# An antibody against an IS200-like transposase domain

The binder covers a surface of loops and helices, rich in tyrosine and arginine, on a bacterial transposase IS200-like domain-containing protein. All structures and binding effects here come from computer prediction, not experiment.

Target: MPSVRISKELASGIYYLTFTVRNWYYIFDRHNRFQILADSLKYCQKNKGVKIYAYVFMINHLHLIASGYDMIGFVRDFKRHTSKEMQNNIIATELGVLRLFDLGNGKYEFWSRTNMPKMIESEEYIIQKINYVHANPVRRQYVKKPEDWMWSSANPDSDIVIEPLVL

Starting antibody Fv: VH: EVQLVESGGGLVQPGGSLRLSCAASGFPVSYAYIHWVRQAPGKGLEWVASILPTLGITSYADSVKGRFTISADTSKNTAYLQMNSLRAEDTAVYYCARPGGPDGDADYFAYWGQGTLVTVSS VL: DIQMTQSPSSLSASVGDRVTITCRASQSIYDGVAWYQQKPGKAPKLLIYSASNLQSGVPSRFSGSRSGTDFTLTISSLQPEDFATYYCQQSFTGLITFGQGTKVEIK

Predicted complex (target, then binder):
Amino acid sequence: MPSVRISKELASGIYYLTFTVRNWYYIFDRHNRFQILADSLKYCQKNKGVKIYAYVFMINHLHLIASGYDMIGFVRDFKRHTSKEMQNNIIATELGVLRLFDLGNGKYEFWSRTNMPKMIESEEYIIQKINYVHANPVRRQYVKKPEDWMWSSANPDSDIVIEPLVL
Amino acid sequence: EVQLVESGGGLVQPGGSLRLSCAASGFPVSYAYIHWVRQAPGKGLEWVASILPTLGITSYADSVKGRFTISADTSKNTAYLQMNSLRAEDTAVYYCARPGGPDGDADYFAYWGQGTLVTVSS
Amino acid sequence: DIQMTQSPSSLSASVGDRVTITCRASQSIYDGVAWYQQKPGKAPKLLIYSASNLQSGVPSRFSGSRSGTDFTLTISSLQPEDFATYYCQQSFTGLITFGQGTKVEIK
């Protein structure tokens, strides 16, 4: 089970979070897998007190700039839920891919175990990280403008509630 | 276990063509970036090209653009570098490489093949 | 195009020495740097990613740091197996650039 390095004392801060698929496999772009990520985030906003300031879903990872009263619990529950939903999705749509996530002992691991969450300690750094997050799909040539990527807080039609920054 | 094995290097005359292969095992090439990085004798590393097969995204260094084509055959789990109009300065060991790292944003090459030598000489 | 200016081009050191190698990016690339070790006749080996994170299986005597556009690889106590050539790499954009390399030799 992947470990999270966010301490209880940091749960009240704003964090830059990255969740990466095991072995960096590019798998989110099909079979409605982006929607699995979005639905889990919306659930966490409604039920776990998570505030999202920016996000982007890439093909093998996602970034969040977020806060909440229990960030440790959020990260654990988000990983557990999405891992199970992805497993069910892969079984139903792409069974041959399932073996990429089998540890060889009957255990399934979807997410990379190494997370390096970074507490955001300055207003300037938050702005830089939001711009970096929004530019990722352009840098990777998925789209020409940040607002054109459907799976980003840069898109005006995003249905994930974005918390305004009070600076 | 991720492995990359290059082949297809050899001696070729200027203006000639050569196709390099990068055979992958331990992962499906469809779902990962594959890169070519070269190193001229006694010189540093130079990135050449990349492909993400599932999305059909390719990129090339300016020094090879228009002459080299990167491709993949997912049924053979192999990436290719087609090198045309070869020049003496293309003489190098050619490595294929695959990104790895928990960040996910950037291509930091955790996996490399052993390299294959291409010599362009009369 | 982002240029990575690596220095020095070579250095001589003894076992136990602290060794520092630097790369300067031609523009801001945040933490978008990796460091590699390469021994003669071998492929490069990833040491550090995202400026300061140690790759799995790499000894803790290796560390990386960033100050603005300056990036540093440090070997805290040089070992016999550390005599090699080291490269920095930027991956902030989709076009990848390496530094010219630093050869670390036995004094």

Numbering runs sequentially along each chain. Binder residues are marked heavy or light; unmarked residues are the target's.

## Round 1: heavy Tyr33 to Glu, heavy Gly56 to Asp

Heavy Tyr33 rests on Tyr26; heavy Gly56 has no steady contact. Would these mutations make predicted binding worse or better?

Result: Better; both carry forward. Heavy Glu33 keeps Tyr26 and adds a salt bridge to Arg140, a plausible cause, though heavy Asp56, still without contacts, may contribute.

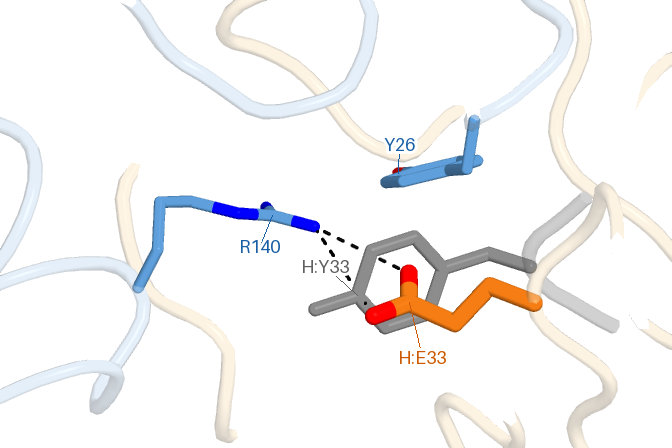
Heavy Tyr33 to Glu near Tyr26 and Arg140, with the old side chain gray, the new orange and the target blue. Dashes in these pictures mark polar contacts in a single prediction; some don't hold up in repeat predictions, and the text doesn't count them.

## Round 2: heavy Leu52 to Phe, light Leu95 to Val

Heavy Leu52 lies against Tyr26; light Leu95 grazes Gln141. Can the variant out-bind the best design so far?

Result: No, it is predicted to fall far short. No reliable pose emerges, so crowding by the ring is only a guess.

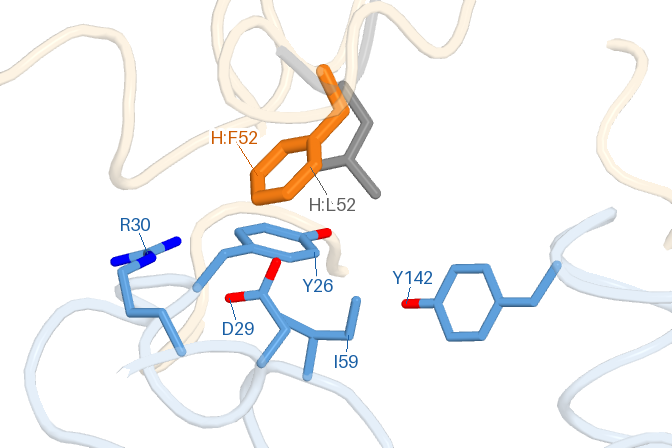
Heavy Leu52 to Phe, overlaid on the earlier pose, near Tyr26, Ile59 and Tyr142.

## Round 3: heavy Asp107 to Glu, light Asp31 to Glu

Heavy Asp107 forms a salt bridge with Arg140; light Asp31 lacks steady contacts. Might poorer binding be expected?

Result: No, it should improve; both mutations stay. Heavy Glu107 keeps the bridge and also packs against Arg140, while light Glu31 brushes Lys118. Longer reach may help either acid.

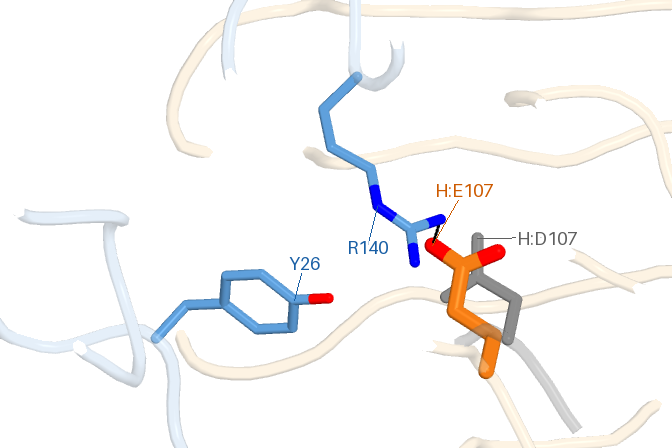
Heavy Asp107 to Glu near Tyr26 and Arg140.

## Round 4: heavy Leu52 to Val, light Gly94 to Asp

Heavy Leu52 contacts Tyr26; light Gly94 skims Arg139. Gain, loss or no change?

Result: A predicted loss. Heavy Val52 retains Tyr26 and light Asp94 hydrogen-bonds to Gln141, but packing on Ile27 and Arg140 and a hydrogen bond to Arg30 disappear, perhaps outweighing the gains.

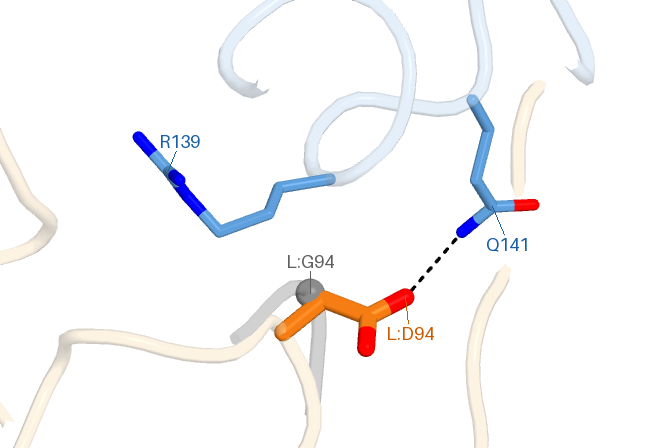
Light Gly94 to Asp near Arg139 and Gln141.

## Round 5: heavy Ser30 to Thr, heavy Tyr31 to Gly

Heavy Ser30 grazes Tyr26 and Arg30. Heavy Tyr31 packs against Ile27, Arg30 and Val97 and hydrogen-bonds to Glu94 and the Tyr26 backbone. Does affinity stay intact?

Result: No, predicted affinity drops. Heavy Thr30 has no steady partner, and heavy Gly31 keeps only the backbone bond. Losing the tyrosine side chain is the likelier cause.

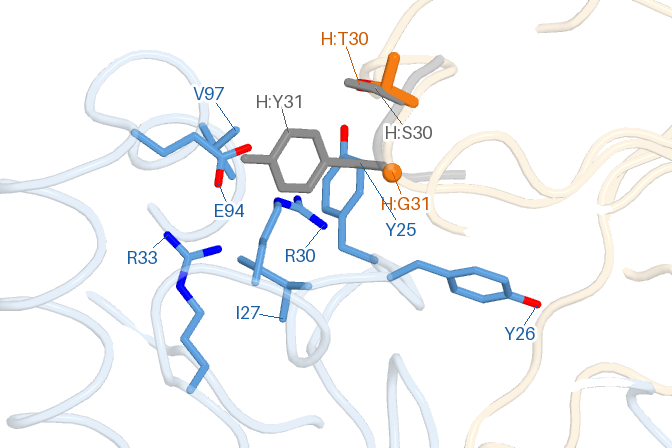
Heavy Tyr31 to Gly and Ser30 to Thr near Tyr26, Arg30, Glu94 and Val97.

## Round 6: heavy Leu52 to Gly, heavy Pro102 to Ser

Heavy Leu52 sits on Tyr26, heavy Pro102 on Thr114. Would you keep this variant or drop it?

Result: Either way; predicted binding hardly shifts, and the best design so far stands. Heavy Gly52 leaves Tyr26, but heavy Pro53 takes over and the heavy Ser102 backbone bonds to Thr20, possibly compensating.

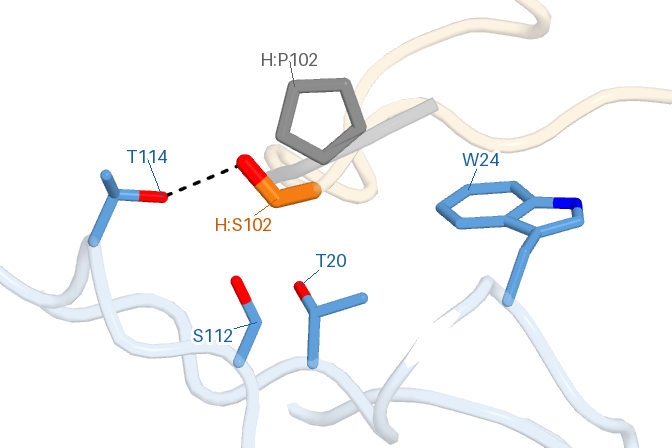
Heavy Pro102 to Ser near Thr20 and Thr114.

## Round 7: heavy Ile57 to Leu, heavy Gly104 to Ala

Heavy Ile57 packs against Gln141 and Tyr142; heavy Gly104 brushes Thr20, Trp24 and His61. Would binding be modelled as worse or better?

Result: Worse. Heavy Leu57 keeps both partners, and heavy Ala104 gains His61 packing and a backbone bond to Arg140. Heavy Tyr31 loses Ile27, but the contacts offer no clear explanation.

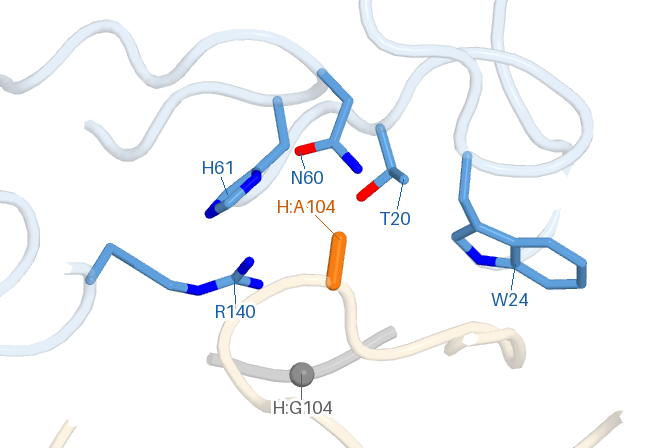
Heavy Gly104 to Ala near His61 and Arg140, with the old binder overlaid on the new pose.

## Round 8: heavy Leu55 to Pro

Heavy Leu55, in CDR-H2, nestles against Ile59 and Tyr142. Can proline out-bind it?

Result: No, predicted binding is far weaker. The pose shifts and heavy Pro55 merely grazes Arg139. Proline probably removes a hydrophobic anchor and may distort the loop.

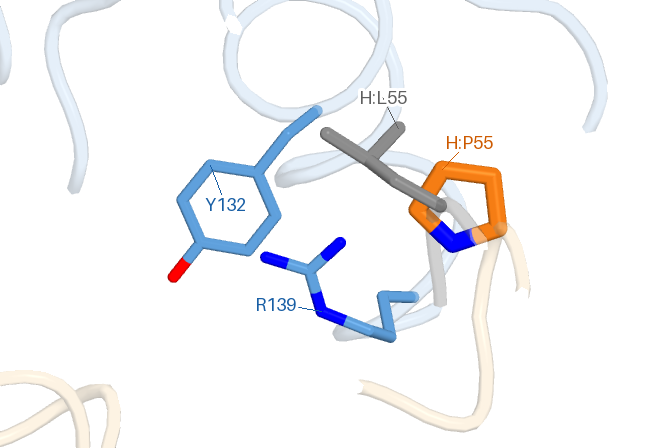
Heavy Leu55 to Pro near Tyr132 and Arg139, with the old binder overlaid on the new pose.

## Round 9: heavy Leu52 to Phe, heavy Pro99 to Thr

Heavy Leu52 meets Tyr26; heavy Pro99 skims Asn23 and Trp24. Might this variant bind more poorly?

Result: Yes, much poorer binding is expected. Heavy Phe52 reaches Tyr26 and Ile59, and heavy Thr99 brushes Tyr26, but heavy Thr54 loses its bonds to Asp29 and Arg30. Both Phe52 variants fare badly, suggesting excess bulk, though neither isolates it.

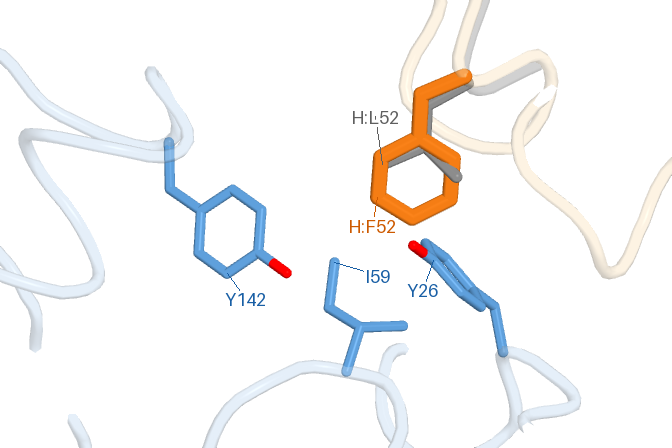
Heavy Leu52 to Phe near Tyr26, Ile59 and Tyr142.

## Round 10: heavy Glu33 to Tyr, light Glu31 to Asp

Heavy Glu33 lies on Tyr26; light Glu31 grazes Lys118. Gain, loss or no change from these reversions?

Result: A large predicted loss. Heavy Tyr33 still meets Tyr26, while light Asp31 loses touch. Removing a negative charge near Arg140 may matter, though the contacts leave this unsettled.

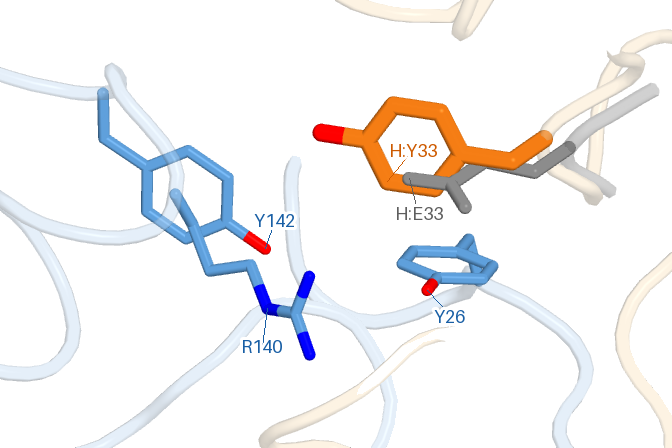
Heavy Glu33 to Tyr near Tyr26, Arg140 and Tyr142.

## Round 11: heavy Ile57 to Val, heavy Pro102 to Leu

Heavy Ile57 rests on Gln141 and Tyr142, heavy Pro102 on Thr114. Does affinity survive?

Result: Yes, predicted affinity is about the same; neither mutation is adopted. Heavy Val57 only brushes Arg140 and Gln141, and heavy Leu102 Thr20, Ser112 and Thr114. Tight packing seems optional here.

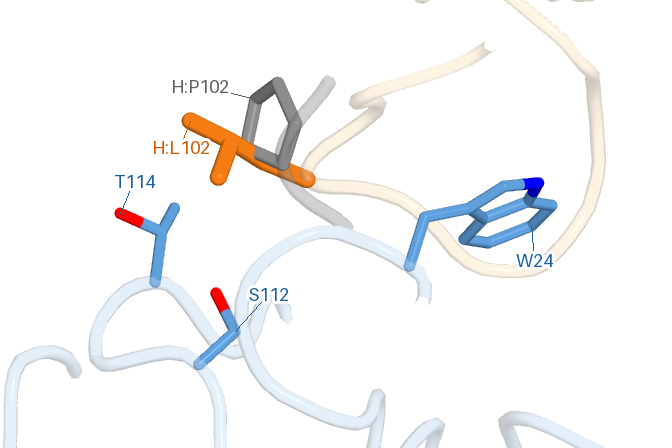
Heavy Pro102 to Leu near Trp24, Ser112 and Thr114.

## Round 12: heavy Asp105 to Gly, heavy Ala106 to Gly

In CDR-H3, heavy Asp105 hydrogen-bonds to His63, Tyr132 and Arg140; heavy Ala106 skims Trp24 and Arg140. Keep or drop?

Result: Keep both; predicted binding improves. Heavy Gly105 has no steady contact, heavy Gly106 grazes Trp24, and the heavy Asp103 backbone bonds to Ser112. Perhaps the loop relaxes, or those hydrogen bonds never repaid the cost of stripping water from a charge.

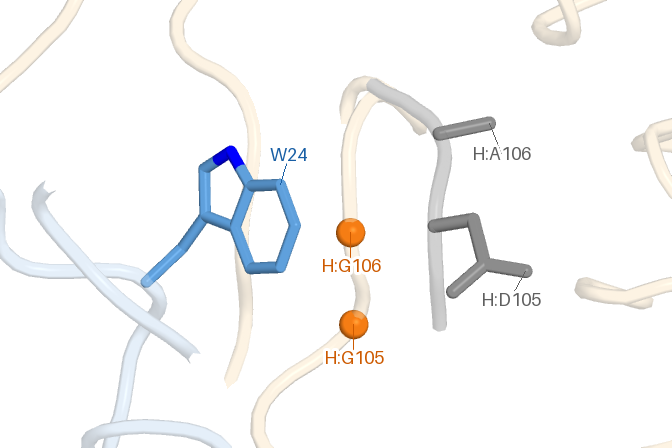
Heavy Asp105 to Gly and Ala106 to Gly near Trp24, with the old binder overlaid on the new pose.

## Round 13: heavy Asp103 to Leu, light Tyr30 to Ser

The heavy Asp103 backbone bonds to Ser112; light Tyr30 packs against Gln128 and Tyr132. Would predicted binding get worse or better?

Result: Worse. Heavy Leu103 has no steady partner and light Ser30 just reaches Lys129. Either the lost bond or the lost aromatic packing could be responsible.

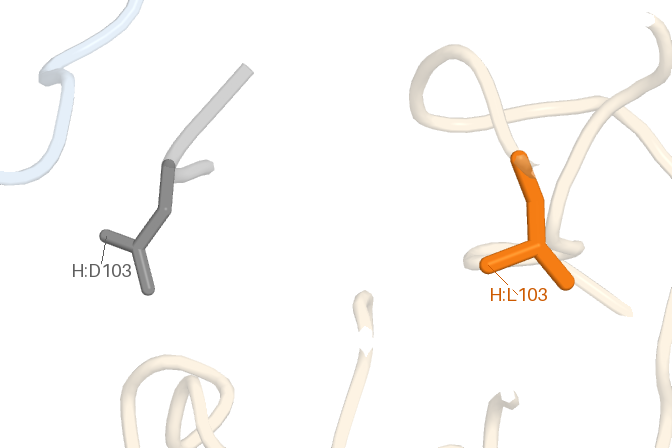
Heavy Asp103 to Leu, with the old binder overlaid on the new pose and no target residue close enough to draw.

## Round 14: heavy Pro99 to Ala

Heavy Pro99 now presses against Trp24. Can alanine out-bind it?

Result: Yes, it is predicted to, and it is retained. Heavy Ala99 touches Trp24 only lightly, so contacts don't explain the gain; releasing proline's backbone constraint might.

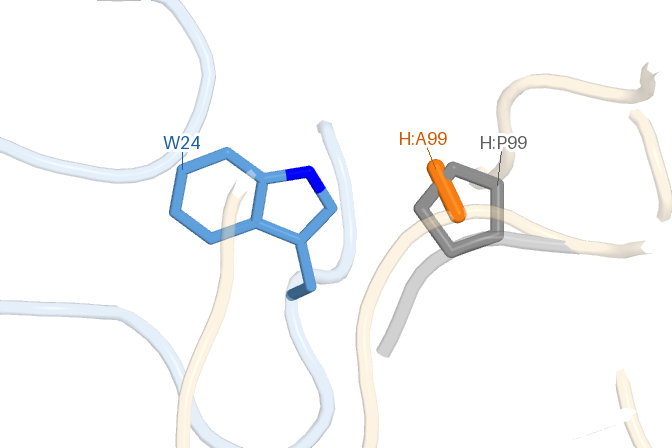
Heavy Pro99 to Ala near Trp24.

## Round 15: heavy Gly26 to Ala, heavy Leu55 to Ala

Heavy Gly26 brushes Tyr25 and Leu100; heavy Leu55 packs against Ile59 and Tyr142. Might poorer binding be expected?

Result: Yes, far poorer. The pose moves, with heavy Ala26 grazing Tyr25 and heavy Ala55 grazing Asp29 and Ile59. As in round 8, the missing leucine is the likely cause.

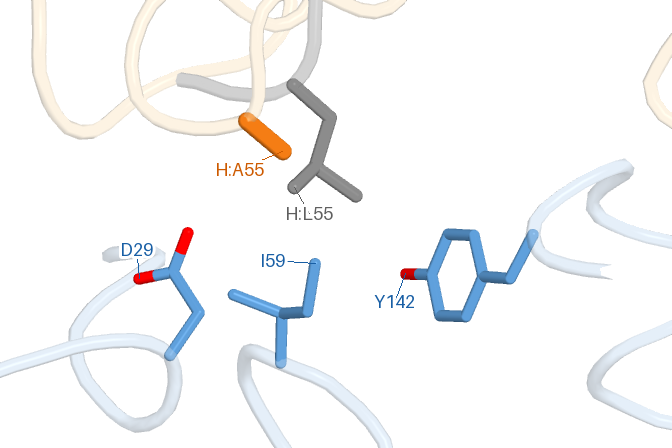
Heavy Leu55 to Ala near Asp29, Ile59 and Tyr142.

## Round 16: heavy Tyr31 to Phe, heavy Ile57 to Trp

Heavy Tyr31 contacts Tyr25, Tyr26, Ile27, Arg30, Glu94 and Val97; heavy Ile57 meets Gln141 and Tyr142. Gain, loss or no change?

Result: A large predicted loss. Heavy Phe31 gains Leu100 but loses Ile27 and the Glu94 hydrogen bond; heavy Trp57 merely skims Arg140 and Gln141. The missing hydroxyl, tryptophan's bulk or both could be at fault.

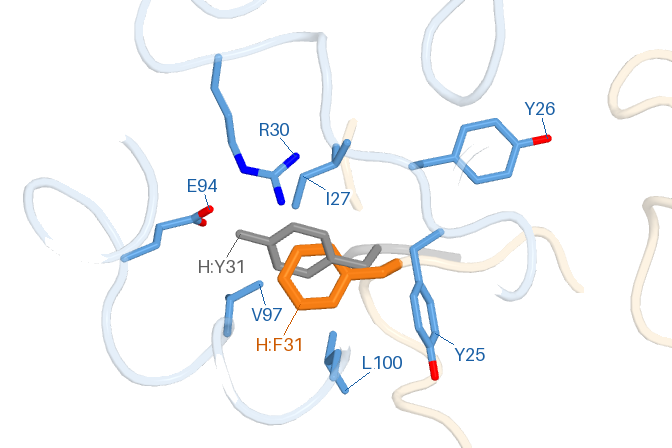
Heavy Tyr31 to Phe near Tyr25, Glu94, Val97 and Leu100.

## What the target wants

The best design comes from round 14 and is predicted to bind far better than the start. It combines the mutations of rounds 1, 3, 12 and 14.

Final design: VH: EVQLVESGGGLVQPGGSLRLSCAASGFPVSYAEIHWVRQAPGKGLEWVASILPTLDITSYADSVKGRFTISADTSKNTAYLQMNSLRAEDTAVYYCARAGGPDGGGEYFAYWGQGTLVTVSS VL: DIQMTQSPSSLSASVGDRVTITCRASQSIYEGVAWYQQKPGKAPKLLIYSASNLQSGVPSRFSGSRSGTDFTLTISSLQPEDFATYYCQQSFTGLITFGQGTKVEIK

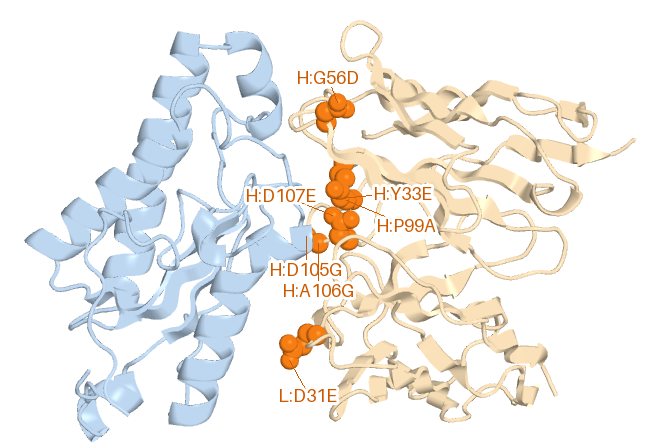
The final complex, with the target pale blue, the binder pale orange and changed side chains as orange spheres.

The predictions favor tyrosine at heavy 31, packing around Arg30 and bonding to Glu94, and leucine at heavy 55 against Ile59 and Tyr142. They favor glutamates at heavy 33 and 107 to pair with Arg140, tyrosine at light 30 against Tyr132, and small residues at heavy 99, 105 and 106. Heavy 102 appears tolerant.

They disfavor shrinking heavy 31 or 55 and placing large aromatics at heavy 52 or 57. Most of these lessons rest on paired mutations; only heavy Leu55 to Pro and heavy Pro99 to Ala are tested alone.